# Tuning a minibinder against a Leviviricetes coat protein

The target is a coat protein from Leviviricetes.

Target sequence: MAFADPAVVTIDSVANNLVRINQDNGGSNYRLLGSDNDLVMLVRNSSRLDKKTGQTIERHSVDLSKTIFATADEPAIRRHAYVVIENQLGDTPADVVKFATGLLAYLSASSGANITKMLNSES

Starting binder, the first reference: SSEEEILRKNLKLALYILEMLKKLSPGEKKARRYFARSAEAYIEYNEEKFANAEGRPRELIRKLREAGGDFEKQRRIVADFLSQ

Here is the predicted structure of the unmutated complex.
Amino acid sequence: MAFADPAVVTIDSVANNLVRINQDNGGSNYRLLGSDNDLVMLVRNSSRLDKKTGQTIERHSVDLSKTIFATADEPAIRRHAYVVIENQLGDTPADVVKFATGLLAYLSASSGANITKMLNSES
Amino acid sequence: SSEEEILRKNLKLALYILEMLKKLSPGEKKARRYFARSAEAYIEYNEEKFANAEGRPRELIRKLREAGGDFEKQRRIVADFLSQ
């Protein structure tokens, strides 16, 4: 089941409808090009052999970047955040979902308090 | 923010997209295709999101549905709404 088109990412209560602009065997690209910024989301899926264990490892990522265009007075600003989830081929999908959801919920809880700590270089 | 305030923010971007469609030359096929798809996405999203709205937002949604995907009509409807 593919990601929705458009992919809707709500930031600060504003919906950002990123339209799928490209798709290939490795994933999809989504984009919202506005008057003063460009918002891009990359969805990627791949696998590799872990030679130490002999297991195939699936890698899944969603990468969101925003470029706020430069003006005469200000340089461009770029924001970039992404999630990578890796699982062994043949793992139970529901268990992987619960695991990843736990981490994402921890980061997003209390209006992103733990993200704020990250930005202050706390640990 | 009120429901209408959120709708207005969404529609400012939709207006930009629709204005780009008006300004792009016929030879700019890739850009025109992108902005057309983006416009369709934004209009459809807001029609669904605010389907049960009242007052001014309700009238906006009615007009957008009547426009039937005509980008120039949609642009005028959105611009008129935002001019309030």

All structures and binding effects here come from computation, not experiment.

## Target V14 and the binder's first helix

Problem: Does the binder's K9R variant lose affinity for the target?

Solution: Yes, it is predicted to lose affinity, so the reference stands. Binder K9 rests against target V14, whereas the arginine variant cannot be placed reliably. Both residues are positive, which suggests that side-chain shape matters here.

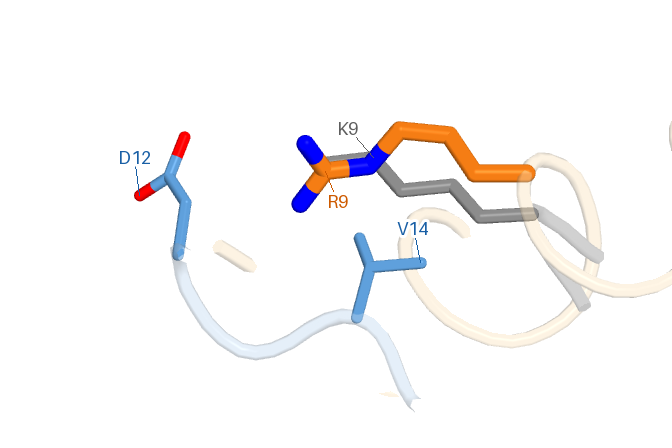
K9R with target D12 and V14, showing the old side chain in gray, the new one in orange and target residues in blue. Dashes in these pictures mark polar contacts in a single prediction; a bond that most other predictions lack is treated as absent in the text.

Problem: Is binding lower or higher after K9W?

Solution: Lower, by prediction, and K9 stays. The modelled complex becomes uncertain. A rigid indole may fit beside target V14 less easily than lysine's slender chain.

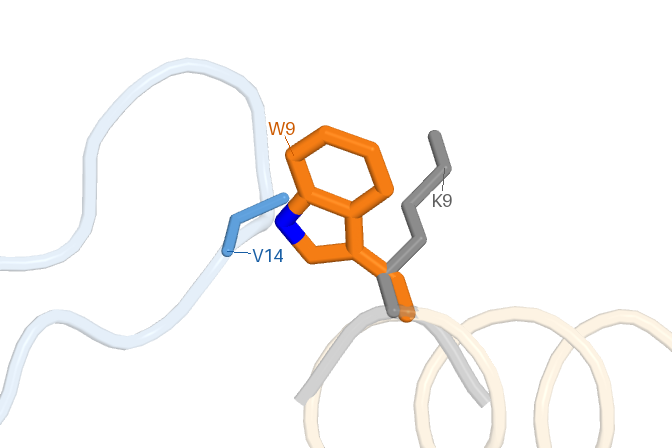
K9W laid onto the reference pose, with target V14.

## Target N17 and the second helix

Problem: Your budget covers only variants expected to improve binding. Does Y42H qualify?

Solution: It qualifies; predicted binding rises greatly, and this variant becomes the reference. Binder Y42 hydrogen-bonds to the backbone of target A15 and N17 and lies against target N17 and L32. Histidine keeps all but the A15 bond, while binder A41 loses its backbone hydrogen bond to target N17. Lost bonds do not explain a gain, but the smaller ring may sit more comfortably.

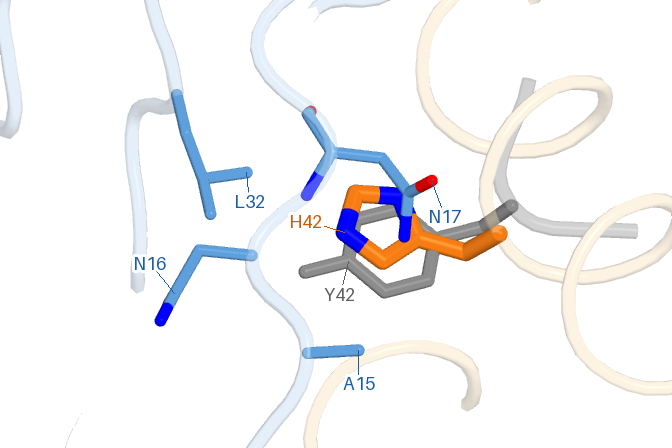
Y42H with target A15, N16, N17 and L32.

Problem: By your best estimate, does H42M strengthen, weaken or preserve binding?

Solution: It weakens binding, by this estimate, so H42 stays. Methionine still touches target N17 and L32 but gives up the hydrogen bond to the N17 backbone. A flexible, nonpolar chain seems a poor substitute for a compact, polar ring.

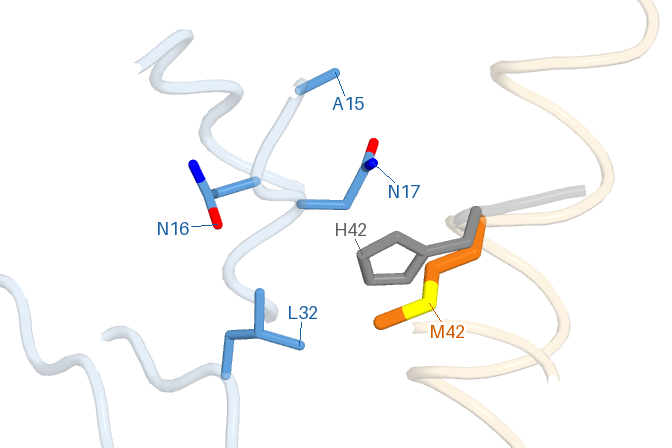
H42M with target A15, N16, N17 and L32.

## From target V14 to the loop at S35

Problem: Does K9Y leave binding better or worse than in the reference?

Solution: Far worse, as computed, and K9 is kept. Lysine's contact with target V14 gives way to an uncertain binding arrangement. Arginine, tryptophan and tyrosine all end in broad, flat groups, which this position may not accommodate.

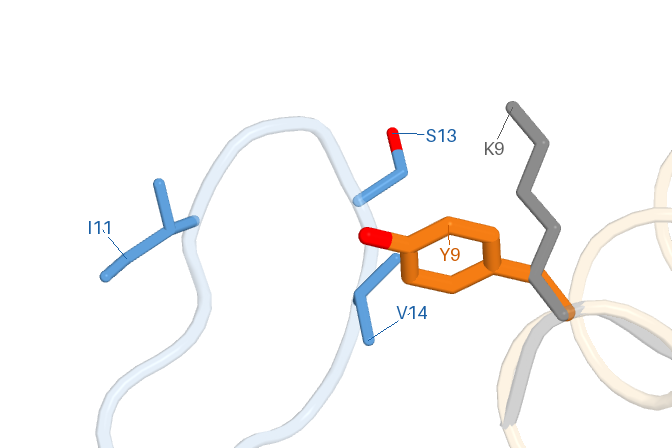
K9Y laid onto the reference pose, with target I11, S13 and V14.

Problem: Suppose Y16F is introduced into the binder. What happens to binding?

Solution: It is expected to weaken sharply, so the reference holds. Binder Y16 lies against target loop residues G34 and S35, but the phenylalanine variant has no dependable placement. Only a hydroxyl is removed, hinting that polarity matters here, although the contacts do not explain so large a loss.

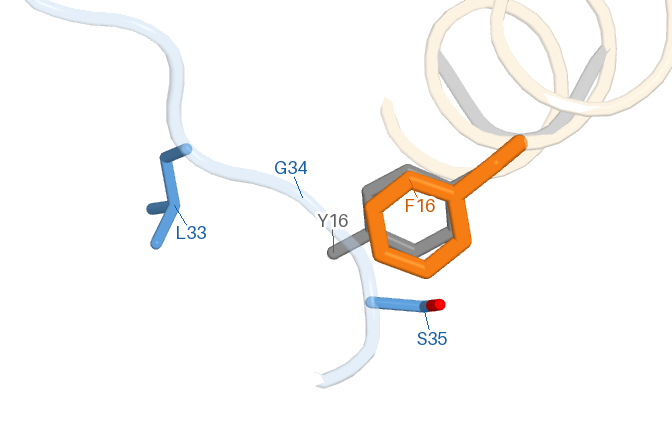
Y16F laid onto the reference pose, with target L33, G34 and S35.

## The target's strands

Problem: Does the Y34R variant lose affinity?

Solution: Yes, much of the predicted affinity is lost, and Y34 stays. This second-helix tyrosine covers target V19, I21 and L33 and hydrogen-bonds to the backbone of target R31 and L33. With arginine, no clear binding mode emerges. Its charge probably suits this hydrophobic patch poorly.

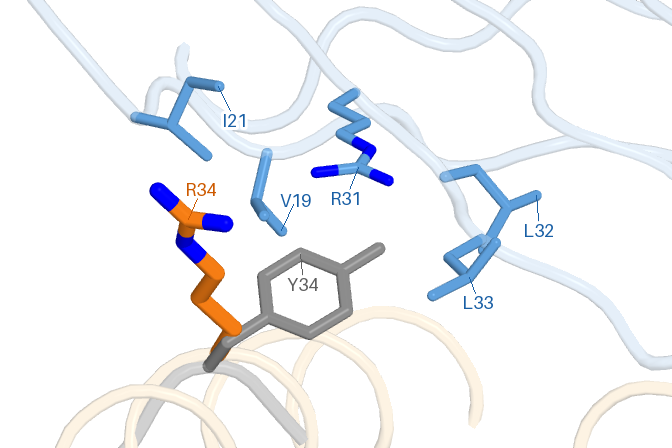
Y34R with target V19, I21, R31, L32 and L33.

Problem: Is binding lower or higher after I17V?

Solution: Neither; the prediction is essentially the same, and the mutation is not carried forward. Binder I17, on the first helix, only grazes target L32, and valine makes no lasting contact. Elsewhere, binder L13 gains contact with target V14, while binder H42 loses its hydrogen bond to target N17. That bond alone may therefore not account for histidine's value.

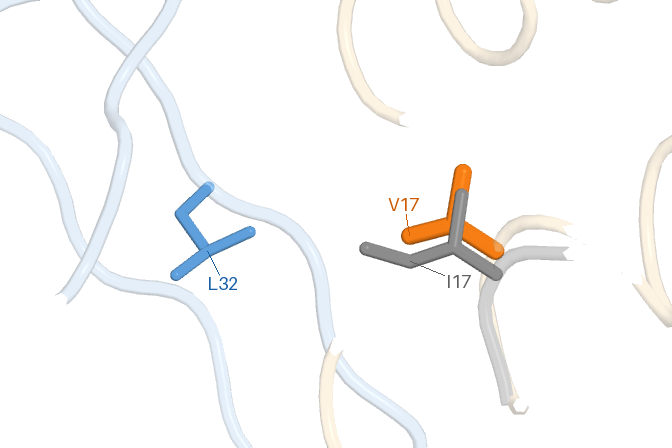
I17V with target L32.

Problem: Only predicted improvements fit your budget. Does N10Y qualify?

Solution: It doesn't; computed binding falls steeply. Binder N10, on the first helix, hydrogen-bonds to the backbone of target A15, while the tyrosine variant cannot be positioned with confidence. A short amide can probably reach that backbone where a large ring has no room.

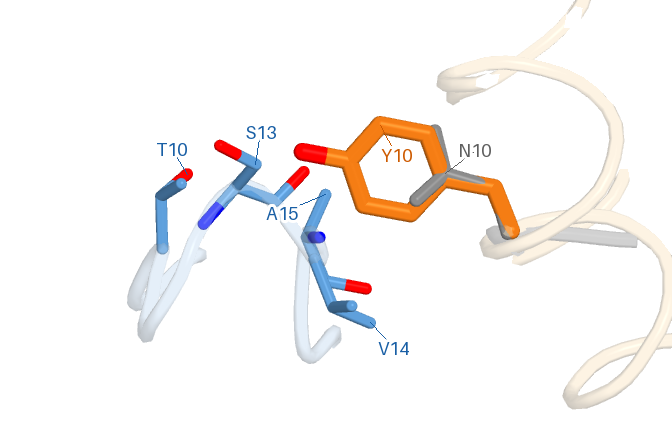
N10Y laid onto the reference pose, with target T10, S13, V14 and A15.

Problem: Would you estimate that Y34Q strengthens, weakens or preserves binding?

Solution: It weakens binding greatly, by this estimate, and is set aside. Glutamine keeps contact with target I21 but loses target V19 and L33, along with tyrosine's hydrogen bonds to the backbone. Together with Y34R, this suggests that a polar tip is not enough without the ring that covers the patch and positions it.

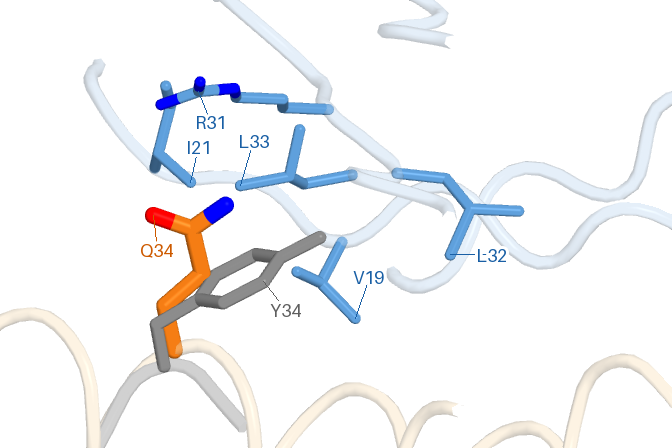
Y34Q with target V19, I21, R31, L32 and L33.

## The target's loops and neighbouring strands

Problem: Does Y16E leave binding better or worse than in the reference?

Solution: Better, by prediction, making Y42H+Y16E the reference. Where tyrosine leans on target G34 and S35, glutamate touches S35 and hydrogen-bonds to both its backbone and its side chain. Binder M20 also settles against target G34 and S35. These gains appear to outweigh the like charge of nearby target D36.

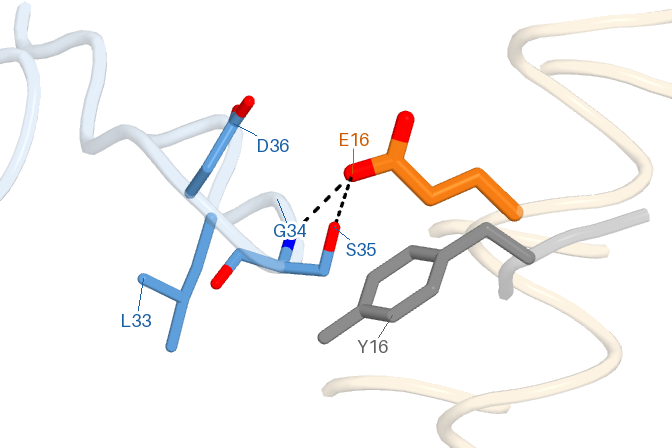
Y16E with target L33, G34, S35 and D36.

Problem: Suppose the binder receives R37Y. What happens to binding?

Solution: It is predicted to weaken severely, so R37 remains. From the second helix, this arginine forms a salt bridge with target D5, lies against target V19 and hydrogen-bonds to the backbone of target R20. The tyrosine variant has no trustworthy pose, plausibly because a neutral ring cannot replace the charge pairing.

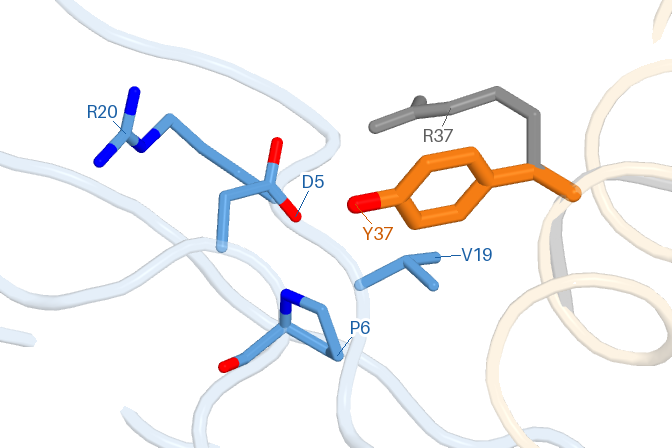
R37Y laid onto the reference pose, with target D5, P6, V19 and R20.

Problem: Does the L13H variant lose affinity?

Solution: Yes, modelled affinity drops, and L13 stays. This first-helix leucine nestles against target V14 and N16. Histidine keeps the N16 contact, adds a hydrogen bond to it and reaches target L32, but leaves V14. The hydrophobic contact seems worth more than the new polar one.

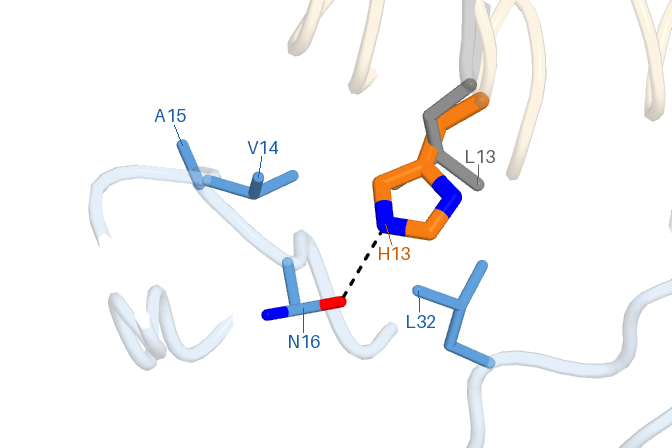
L13H with target V14, A15, N16 and L32.

Problem: Is binding lower or higher after A41L?

Solution: Much lower, as computed, so the reference is unchanged. Binder A41, on the second helix, sits against target P6 and N17, and leucine leaves the complex poorly defined. There is probably room for little more than a methyl group.

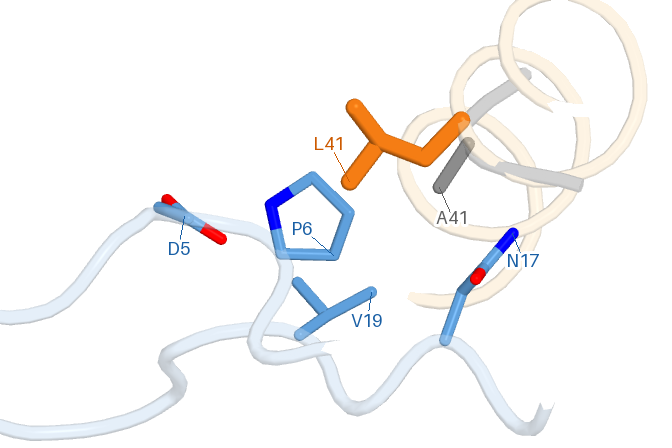
A41L with target D5, P6, N17 and V19.

Problem: You can afford only variants expected to bind better. Does E16K qualify?

Solution: It doesn't; predicted binding goes down, and E16 is kept. Lysine offers a charge opposite to target D36 but merely brushes it, and glutamate's hydrogen bonds to target S35 disappear. Across the residues tried here, accepting hydrogen bonds from S35 appears more useful than aromatic packing or matching the neighbouring charge.

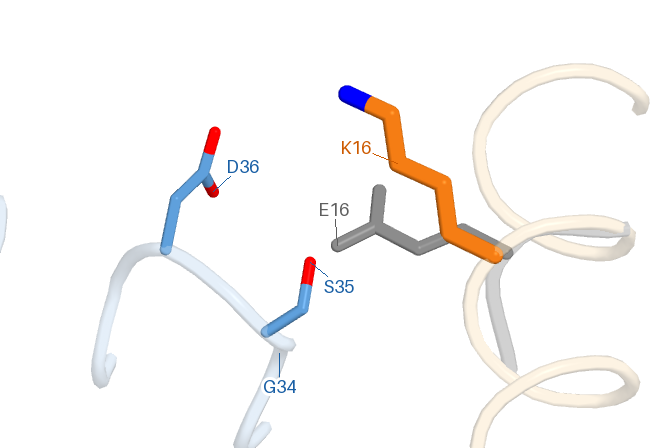
E16K with target G34, S35 and D36.

## The target backbone from A15 to N17

Problem: With E16 in place, do you estimate that H42M strengthens, weakens or preserves binding?

Solution: It weakens binding greatly, by this estimate, and H42 remains. Methionine again keeps contact with target N17 and L32 without histidine's hydrogen bond. Binder E16 also loses its packing against target S35, so the mutation may disturb how the whole binder sits.

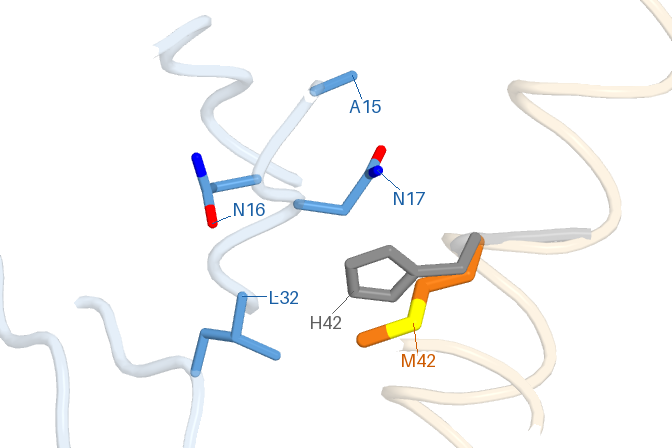
H42M with target A15, N16, N17 and L32.

Problem: Does N10Y leave binding better or worse than in the present reference?

Solution: Far worse, by prediction, so N10 stays. Asparagine's hydrogen bond to the backbone of target A15 again gives way to an unresolved pose, suggesting that tyrosine fits poorly with either Y16 or E16 in the binder.

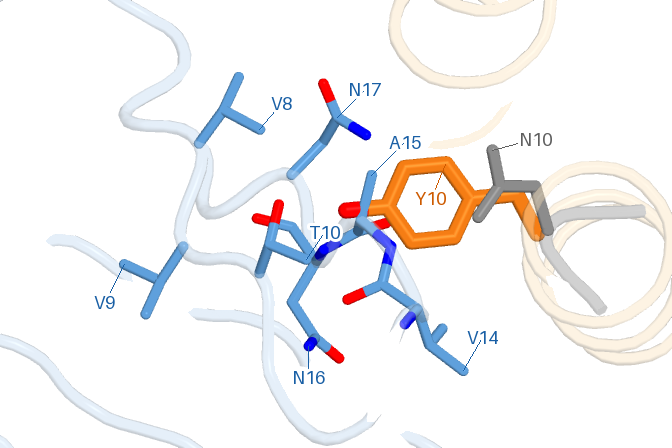
N10Y laid onto the reference pose, with target V8, V9, T10, V14, A15, N16 and N17.

## The whole interface

The best design is Y16E+Y42H. It is predicted to bind far better than the start, with a confidently modelled interface.

Final sequence: SSEEEILRKNLKLALEILEMLKKLSPGEKKARRYFARSAEAHIEYNEEKFANAEGRPRELIRKLREAGGDFEKQRRIVADFLSQ

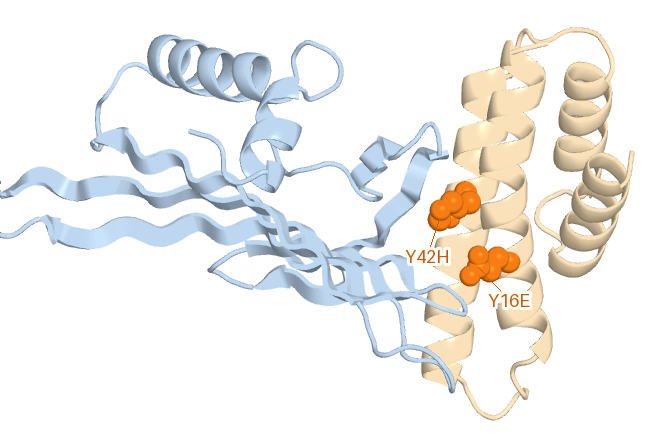
The final complex, with the target in pale blue, the binder in pale orange and the side chains changed by Y16E+Y42H as orange spheres.

On the binder's first helix, the predictions favor slender K9 and hydrophobic L13 against target V14, and the short amide of N10 at the backbone of target A15. They also favor a hydrogen-bond acceptor, binder E16, facing target S35, with binder M20 alongside. Binder position 17 tolerates valine.

On the second helix, they favor binder Y34 for its ring over target V19, I21 and L33 and its hydrogen bonds to the strand backbone. They prefer positive R37 opposite target D5, tiny A41 against target P6, and compact, polar H42 beside target N17. Binder F35 touches target L33, and binder Y45 covers target V8, A15 and N17, though no trial tests either.

The predictions argue against added bulk at binder positions 9, 10 and 41, histidine at 13, phenylalanine or lysine at 16, flexible polar chains at 34, tyrosine at 37 and methionine at 42. Overall, they favor side chains sized to reach the target's exposed backbone while keeping its hydrophobic patches covered.